# Reading a nanobody interface, mutation by mutation

The target is a ribosomal protein eL8/eL30/eS12/Gadd45 domain-containing protein from Lactobacillales.

Target sequence: MNKKLQILGLAQVAGQLVSGYDTVLQTLQQGKACLVVAASDLSPRSLKNITNKCSYYQVPLHREFDSLEISQALGKKRSICALTDQGFANSLK

Starting nanobody, numbered sequentially along the chain: QLQLVESGGGLVQAGGSMRLSCAASRNIINYIAGWHRQAPGKQRELVAKILDRFTYYADSVKGRFTISRDNTKNTVYLQMNSLKVEDTAVYYCAARLLGSRFSYWGQGTQVTVSS

Computed backbone of the complex, before any changes:
């Protein structure tokens, strides 16, 4: 298993990851997002939306992983998530 | 090296059904497996992909096509129901190891849907 994908799973268990577009947007708005991870296979519209939000709130965007890879790492169907701990965020960089 | 061999293609009437198979030369449990298709004069497009219990389908095939896999046989299937003439294409099996950028491809199998 890819070590970066394992870090997503660990962050979720530690309570330092949120997932789903609406929750990630709320986390961005609250200033709690350290890194957004968005699937490489998002639609052009979804990609534009999340890219613009990350740019506005000045949060890095990581797009290395396919939506199925993210889903397997989190154990549920997800294409977007955010890390709320800088330590976990640094481990993905 | 991973080798992928498609089978099950052929001629079918519109409204009919067909199942494609993709045999892998080794275990592919840690691969994203999928089907793409290419109609004459068009770009190759993703049809469906699967990893573990998670699946994805192109909008044009949702509700009509089902991807599945049998890890004990190293085989990926595409069940195609309610076939349309627009589904006529060469269908390619593909697999990509998790975390890799490289995809393996089969040689393709022709599916022709006649009205």
């Amino acid at each position: 298993m890819n070590k970066k994908l394992q870090i997503l799973g660990l962050a979720q268990v530690a309570g330092q990851l949120v997932s789903g577009y609406d929750t990630v947007l709320q986390t961005l708005q609250q200033g709690k997002a350290c890194l957004v991870v968005a699937a490489s296979d998002l639609s052009p519209r979804s990609l534009k939306n999340i890219t613009n939000k990350c740019s506005y709130y000045q949060v890095p965007l990581h797009r290395e992983f396919d939506s199925l890879e993210i889903s397997q790492a989190l154990g549920k169907k997800r294409s977007i998530c955010a890390l709320t701990d800088q330590g976990f965020a640094n481990s993905l960089k | 090296q991973l080798q992928l061999v498609e089978s099950g293609g052929g001629l079918v009437q519109a409204g009919g059904s067909m199942r494609l198979s993709c045999a892998a030369s080794r275990n592919i449990i840690n691969y994203i497996a999928g089907w793409h298709r290419q109609a004459p004069g068009k770009q190759r497009e993703l049809v469906a992909k699967i990893l573990d219990r998670f699946t994805y389908y192109a909008d044009s095939v949702k509700g009509r096509f089902t991807i599945s896999r049998d890890n004990t046989k190293n085989t990926v299937y595409l069940q195609m129901n309610s076939l349309k003439v627009e589904d006529t294409a060469v269908y390619y099996c593909a697999a990509r190891l998790l975390g890799s950028r490289f995809s393996y491809w089969g040689q393709g199998t022709q599916v022709t849907v006649s009205s």

All structures and binding effects here are computed predictions, not laboratory measurements.

## Alanine in place of Tyr56

The binder's Tyr56, in the CDR2 loop, has no steady target contact. How does alanine there compare with the starting design, our baseline? It is predicted to outperform it, and becomes the new baseline. Ala56 only grazes target Leu68, so the contacts do not explain the gain.

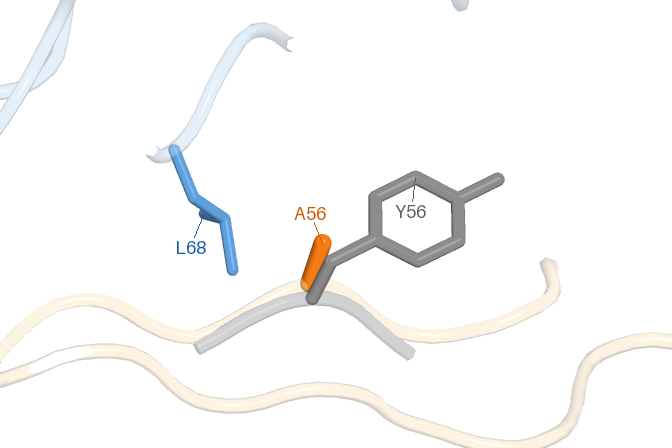
Alanine (orange, new) in place of Tyr56 (gray, old), with target Leu68 (blue). Only one of the repeated predictions is pictured each time, with dashes for its possible hydrogen bonds; a bond that most other predictions lack is treated as absent in the text.

## Glutamate in place of Phe54

Phe54, in CDR2, rests against target Ser71, Gln72, Gly75, Lys76 and Lys77. Would the nanobody bind better or worse with glutamate there? Far worse, by prediction. The mutant finds no reliable binding position, perhaps because a small charged group cannot replace the ring's broad packing surface.

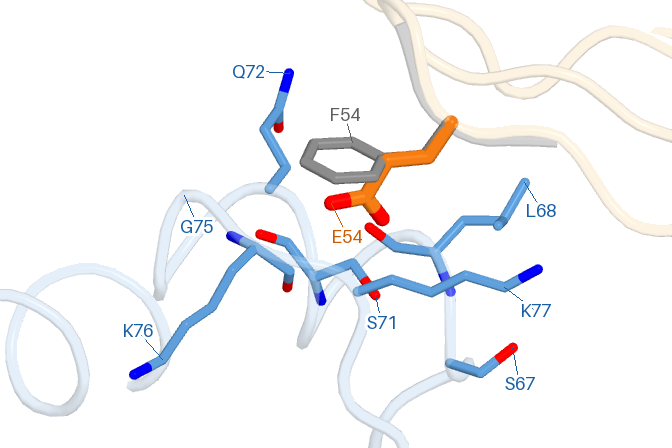
Glutamate in place of Phe54, overlaid on the baseline pose, with target Ser67, Leu68, Ser71, Gln72 and Gly75 to Lys77.

## Leucine in place of Phe54

Would leucine hurt the grip of binder Phe54 on that same helix-and-loop patch? Yes, it is predicted to hurt badly. No dependable pose emerges. Leucine is also hydrophobic, so the site probably needs the ring's size and flat shape too.

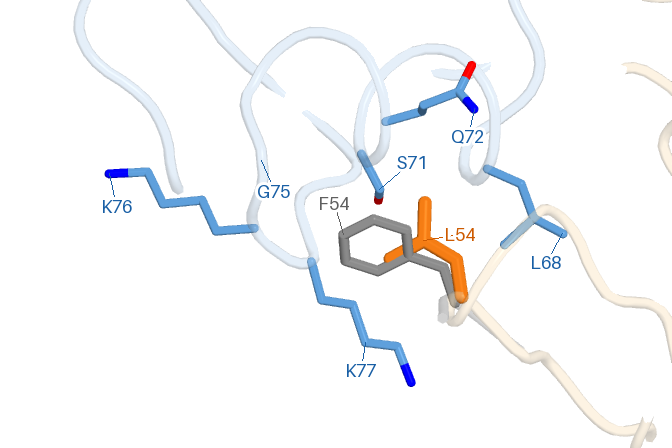
Leucine in place of Phe54, overlaid on the baseline pose, with target Leu68, Ser71, Gln72 and Gly75 to Lys77.

## Valine in place of both Ala56 and Leu98

Binder Ala56 grazes target Leu68, while Leu98, in CDR3, lies against target Glu69. Does valine at both positions strengthen the hold? Yes, predicted binding strengthens, and both mutations enter the baseline.

Val56 nestles against target Leu68, while Val98 only skims target Leu5, Glu69 and Gln72. Binder Asp52 gains packing and a hydrogen bond with target Gln72, and binder Ile32 leaves target Asp66. CDR2 may sit better on the helix, but neither mutation can be credited alone.

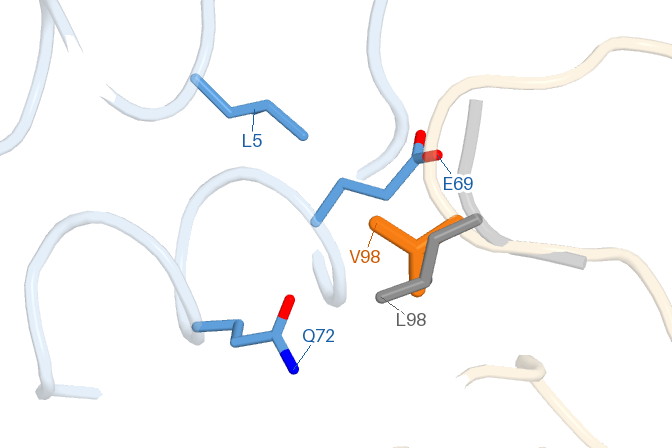
Valine in place of Leu98, with target Leu5, Glu69 and Gln72.

## Threonine in place of Arg53, glycine in place of Val98

Binder Arg53 hydrogen-bonds to the backbone of target Gly75, and binder Val98 skims target Leu5, Glu69 and Gln72. Do threonine and glycine there reduce affinity? Yes, they reduce predicted affinity, so the baseline stands.

Thr53 has no steady contact and Gly98 just brushes target Glu69, although binder Ile32 and Leu51 gain contact with target Asp66 and Glu69, respectively. The lost bond or a floppier CDR3 could be responsible.

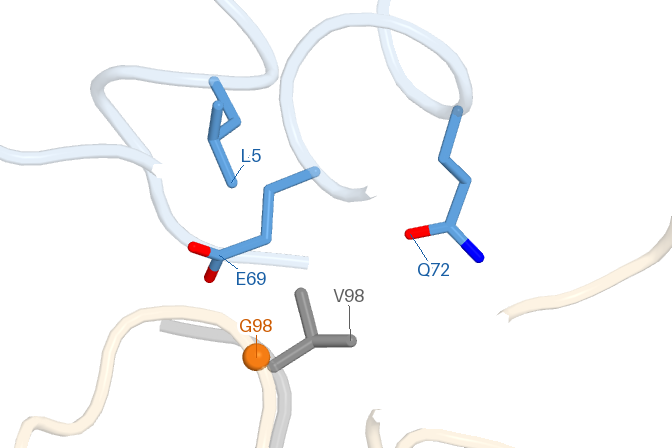
Glycine in place of Val98, with target Leu5, Glu69 and Gln72.

## Glutamine in place of Leu51, lysine in place of Arg96

Leu51, in CDR2, presses on target Leu68 and Gln72, while Arg96, in CDR3, forms salt bridges with target Asp66 and Glu69. How do glutamine and lysine there change binding? They severely erode predicted binding.

Gln51 keeps the packing and hydrogen-bonds to target Gln72, but binder Asp52 loses its hold on that residue. Lys96 bridges only to target Glu69, plausibly because it lacks arginine's wide, forked tip. Either mutation could carry the cost.

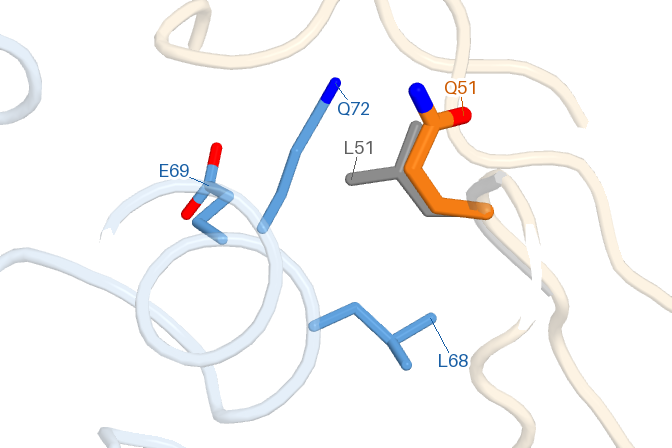
Glutamine in place of Leu51, with target Leu68, Glu69 and Gln72.

## Phenylalanine in place of Leu51

Binder Leu51 sits against target Leu68 and Gln72. How does phenylalanine there compare with the baseline? It is expected to underperform. The ring keeps those partners and binder Val98 settles against target Glu69, but binder Asp52 loses its hydrogen bond to target Gln72. The added bulk may disturb that neighbouring bond.

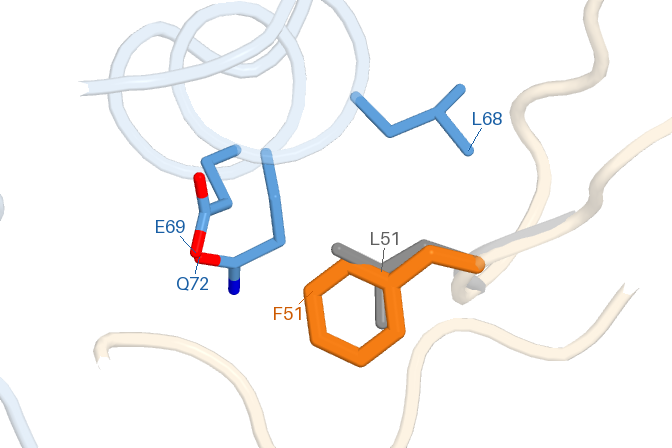
Phenylalanine in place of Leu51, with target Leu68, Glu69 and Gln72.

## Threonine in place of Ser100

Ser100, in CDR3, hardly reaches target Glu69. Would binding be better or worse with threonine? Neither, it is predicted to be similar, and serine stays. The contact remains faint, so the extra methyl group probably has little to act on.

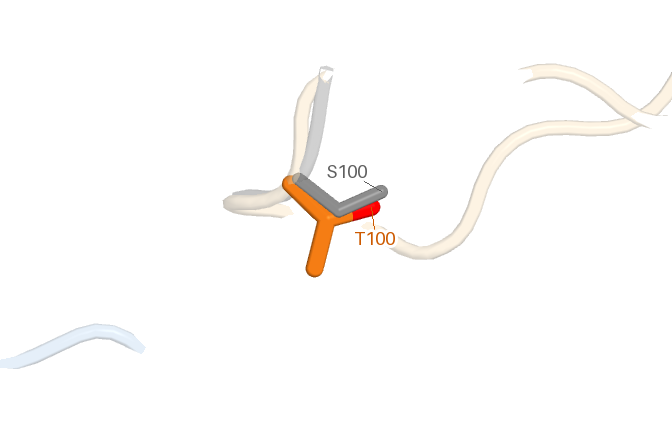
Threonine in place of Ser100, with no target residue near enough to draw.

## Glutamate in place of Lys49

Lys49, in CDR2, forms salt bridges with target Asp41 and Asp66 and leans on target Leu68. Would glutamate hurt how the binder sticks? Yes, it is predicted to hurt greatly. No convincing complex forms, likely because reversing the charge turns attraction to the aspartates into repulsion.

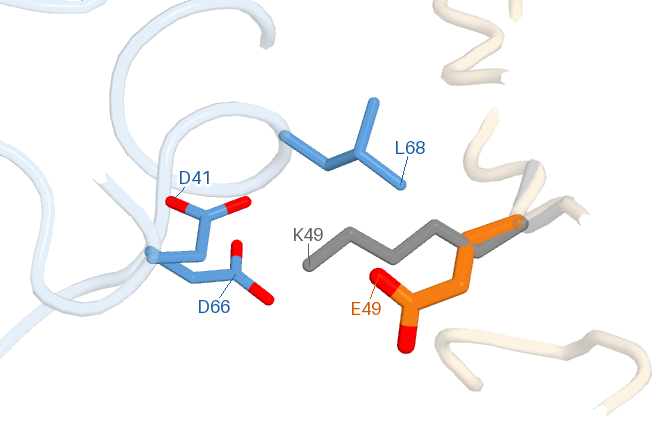
Glutamate in place of Lys49, overlaid on the baseline pose, with target Asp41, Asp66 and Leu68.

## Threonine in place of Leu51, tyrosine in place of Val98

Binder Leu51 covers target Leu68 and Gln72, while binder Val98 lightly meets target Leu5, Glu69 and Gln72. Do threonine and tyrosine there strengthen the hold? No, modelled binding gets much weaker, with no trustworthy pose. Threonine may be too short and polar, or tyrosine too bulky.

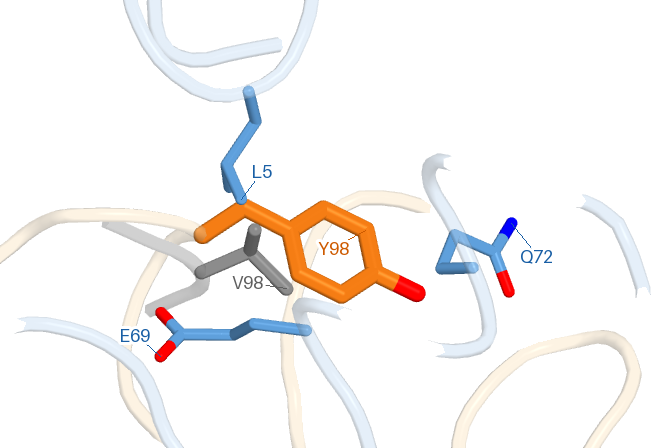
Tyrosine in place of Val98, with target Leu5, Glu69 and Gln72.

## Glycine in place of Lys49, tryptophan in place of Arg53

Binder Lys49 engages target Asp41, Asp66 and Leu68, and binder Arg53 bonds to target Gly75. Do glycine and tryptophan there reduce affinity? Yes, computed affinity drops sharply, and the mutant cannot be placed reliably. Losing the salt bridges is a plausible cause, though tryptophan may contribute.

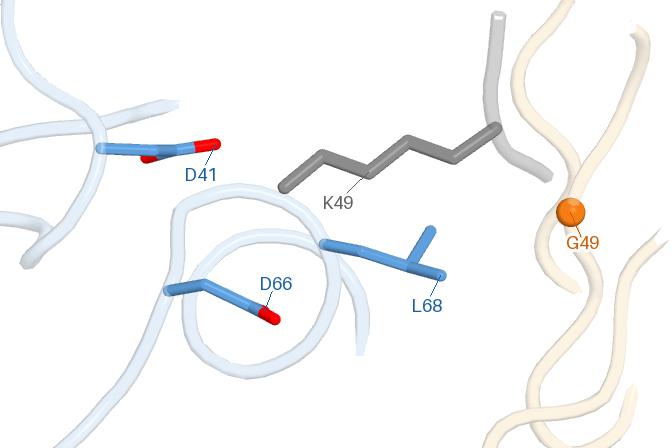
Glycine in place of Lys49, with target Asp41, Asp66 and Leu68.

## Arginine in place of Leu51

Binder Leu51 offers a nonpolar surface to target Leu68 and Gln72. How does arginine there change binding? It is predicted to erode it heavily, leaving no credible pose. A long, charged side chain probably fits poorly against the target's leucine.

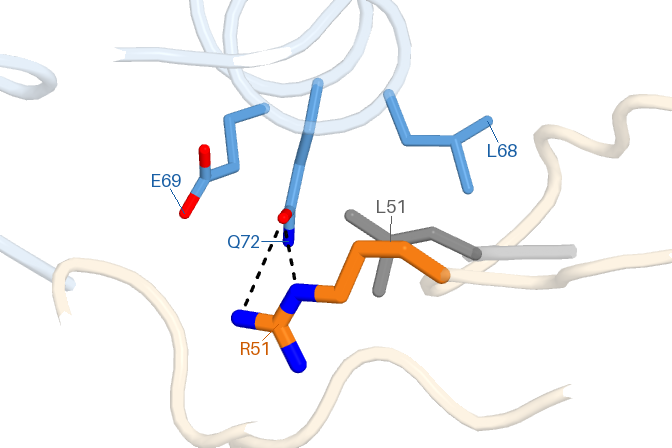
Arginine in place of Leu51, with target Leu68, Glu69 and Gln72.

## Serine in place of Val56

Binder Val56 rests on target Leu68. How does serine there compare with the baseline? It is expected to match it, so valine stays. Ser56 only brushes that leucine, and binder Thr55 loses a backbone hydrogen bond to target Lys77, suggesting that neither contact is essential.

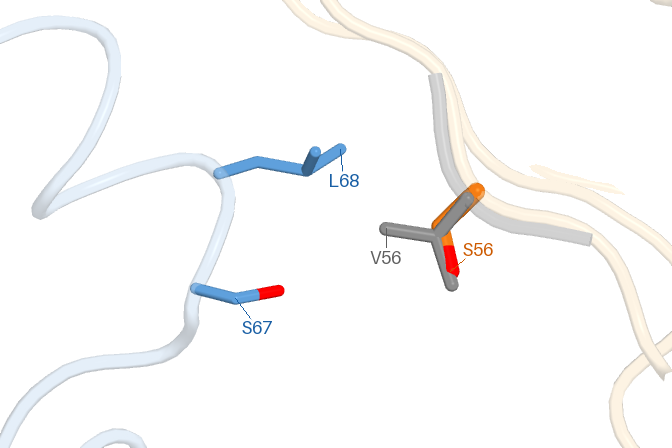
Serine in place of Val56, with target Ser67 and Leu68.

## Phenylalanine in place of Val56, serine in place of Arg101

Binder Val56 meets target Leu68, and Arg101, in CDR3, just reaches target Glu64. Would binding be better or worse with phenylalanine and serine there? Neither, the prediction is about the same, and the baseline stands.

Phe56 skims target Asp41, Ser67 and Leu68, while Ser101 has no steady partner. Binder Ile32 loses its packing against target Leu68, and binder Thr55 its bond to target Lys77. Both mutated positions seem tolerant, unless their effects cancel.

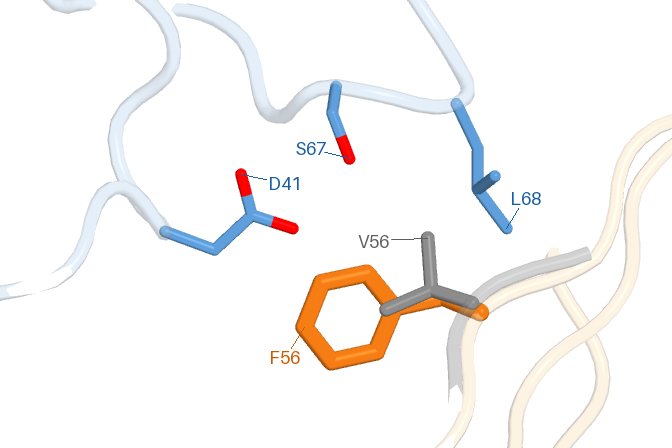
Phenylalanine in place of Val56, with target Asp41, Ser67 and Leu68.

## Isoleucine in place of Leu51, tyrosine in place of Phe54

Binder Leu51 contacts target Leu68 and Gln72, and binder Phe54 spans target Ser71, Gln72 and Gly75 to Lys77. Would isoleucine and tyrosine there hurt binding? Yes, the predicted harm is large.

Ile51 keeps leucine's partners. Tyr54 packs against only target Ser71 and Lys76, and hydrogen-bonds to the target backbone at Gly75 and Lys76. Binder Asp52 loses packing with target Gln72, and binder Thr55 its bond to target Lys77. The hydroxyl may displace the ring, though isoleucine's different branching could also matter.

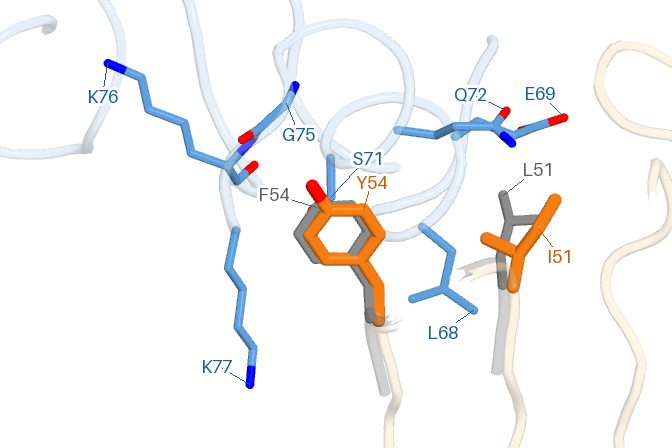
Tyrosine in place of Phe54 and isoleucine in place of Leu51, with target Leu68, Glu69, Ser71, Gln72 and Gly75 to Lys77.

## Valine in place of Ile32

Ile32, in CDR1, lies against target Leu68 and Glu69. Does valine strengthen the hold? No, predicted binding gets far weaker, and no reliable pose remains. Valine is just one carbon smaller, which suggests that this packing needs isoleucine's full reach.

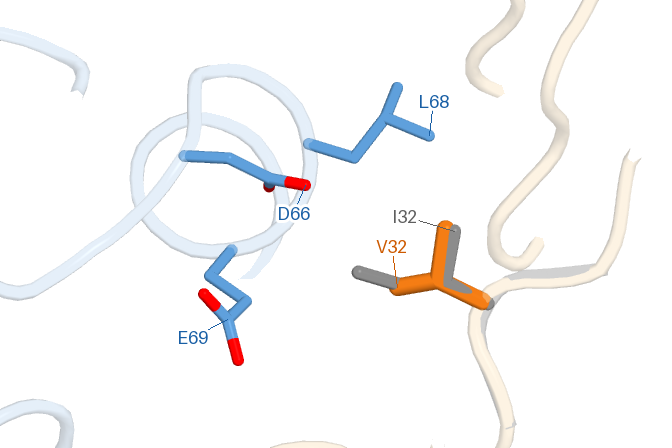
Valine in place of Ile32, overlaid on the baseline pose, with target Asp66, Leu68 and Glu69.

## Threonine in place of Phe54, histidine in place of Val98

Binder Phe54 covers the target patch between Ser71 and Lys77, while binder Val98 grazes target Leu5, Glu69 and Gln72. Do threonine and histidine there reduce affinity? Yes, expected affinity falls steeply, with no dependable complex. The earlier Phe54 mutants suggest that losing the ring is enough, though histidine's share is unknown.

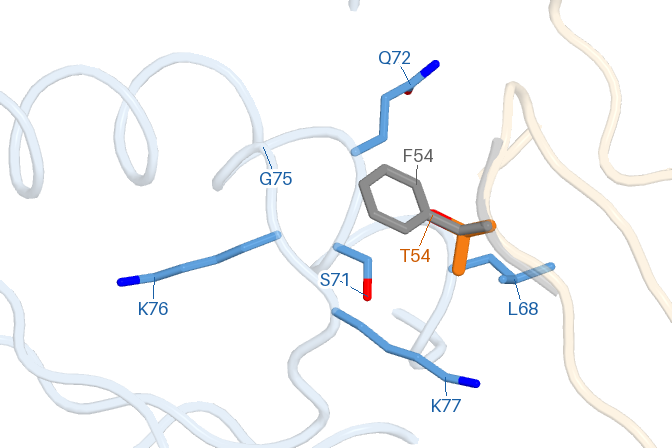
Threonine in place of Phe54, overlaid on the baseline pose, with target Leu68, Ser71, Gln72 and Gly75 to Lys77.

## Threonine in place of Arg53, arginine in place of Phe102

Binder Arg53 bonds to the backbone of target Gly75, while Phe102, in CDR3, has no steady contact. How do threonine and arginine there change binding? They leave predicted binding about as it is, and neither is kept.

Neither new residue holds the target, so the Gly75 bond looks dispensable. That points to Gly98 as the likelier problem in the earlier Thr53 mutant, unless Arg102 compensates here.

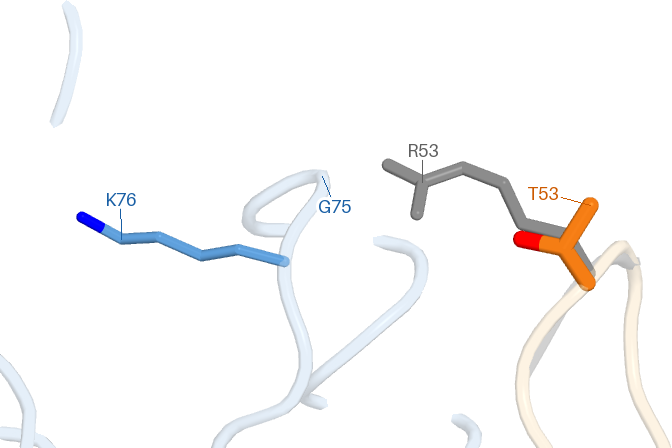
Threonine in place of Arg53, with target Gly75 and Lys76.

## Leucine in place of Phe54, alongside Val56 and Val98

Binder Phe54 still spans target Ser71, Gln72 and Gly75 to Lys77. How does leucine there compare with the present baseline? It is predicted to underperform by a wide margin. Leu54 packs against only target Ser71. Binder Asp52 loses packing with target Gln72, and binder Arg53 its bond to target Gly75, so the ring probably helps seat its neighbours too.

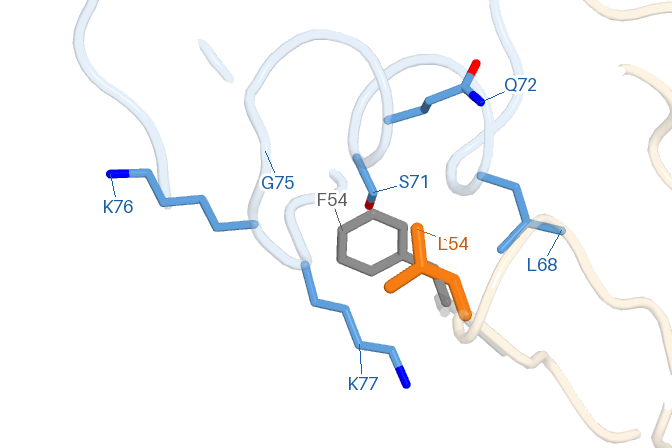
Leucine in place of Phe54, with target Leu68, Ser71, Gln72 and Gly75 to Lys77.

## What this target wants from a binder

The best design carries valine in place of both Tyr56 and Leu98. It is predicted to bind far better than the start, with a confidently modelled interface.

Final sequence: QLQLVESGGGLVQAGGSMRLSCAASRNIINYIAGWHRQAPGKQRELVAKILDRFTVYADSVKGRFTISRDNTKNTVYLQMNSLKVEDTAVYYCAARLVGSRFSYWGQGTQVTVSS

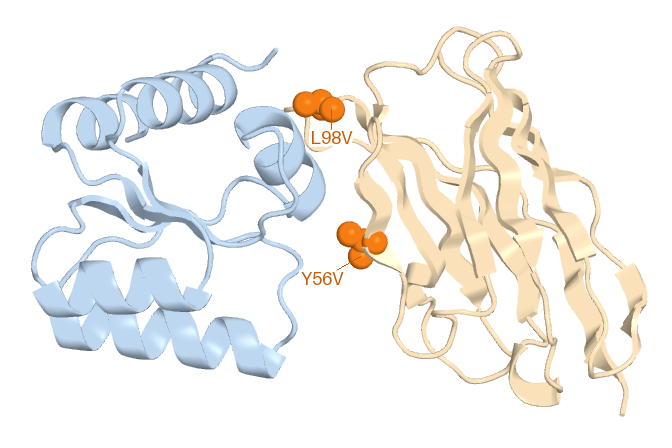
The final complex, with the target pale blue, the binder pale orange and the side chains that differ from the start as orange spheres.

The predictions favor closely fitted nonpolar side chains along the target helix from Leu68 to Gln72 and the loop beyond it: isoleucine at binder position 32, leucine at 51 and phenylalanine at 54. Beside these they favor positive charge, with binder Lys49 bridging target Asp41 and Asp66, and binder Arg96 bridging target Asp66 and Glu69, although Arg96 is never mutated alone. Hydrogen bonds from binder Asp52 to target Gln72, and from the backbone of binder Gly99 to target Glu69, accompany this core.

Valine suits binder positions 56 and 98, and positions 53, 56 and 100 to 102 appear to allow some variety. The predictions argue against reversing the charge at 49, shortening Ile32, putting bulk or charge at 51, and giving up the phenyl ring at 54. At these core positions, even a chemically similar replacement can be costly.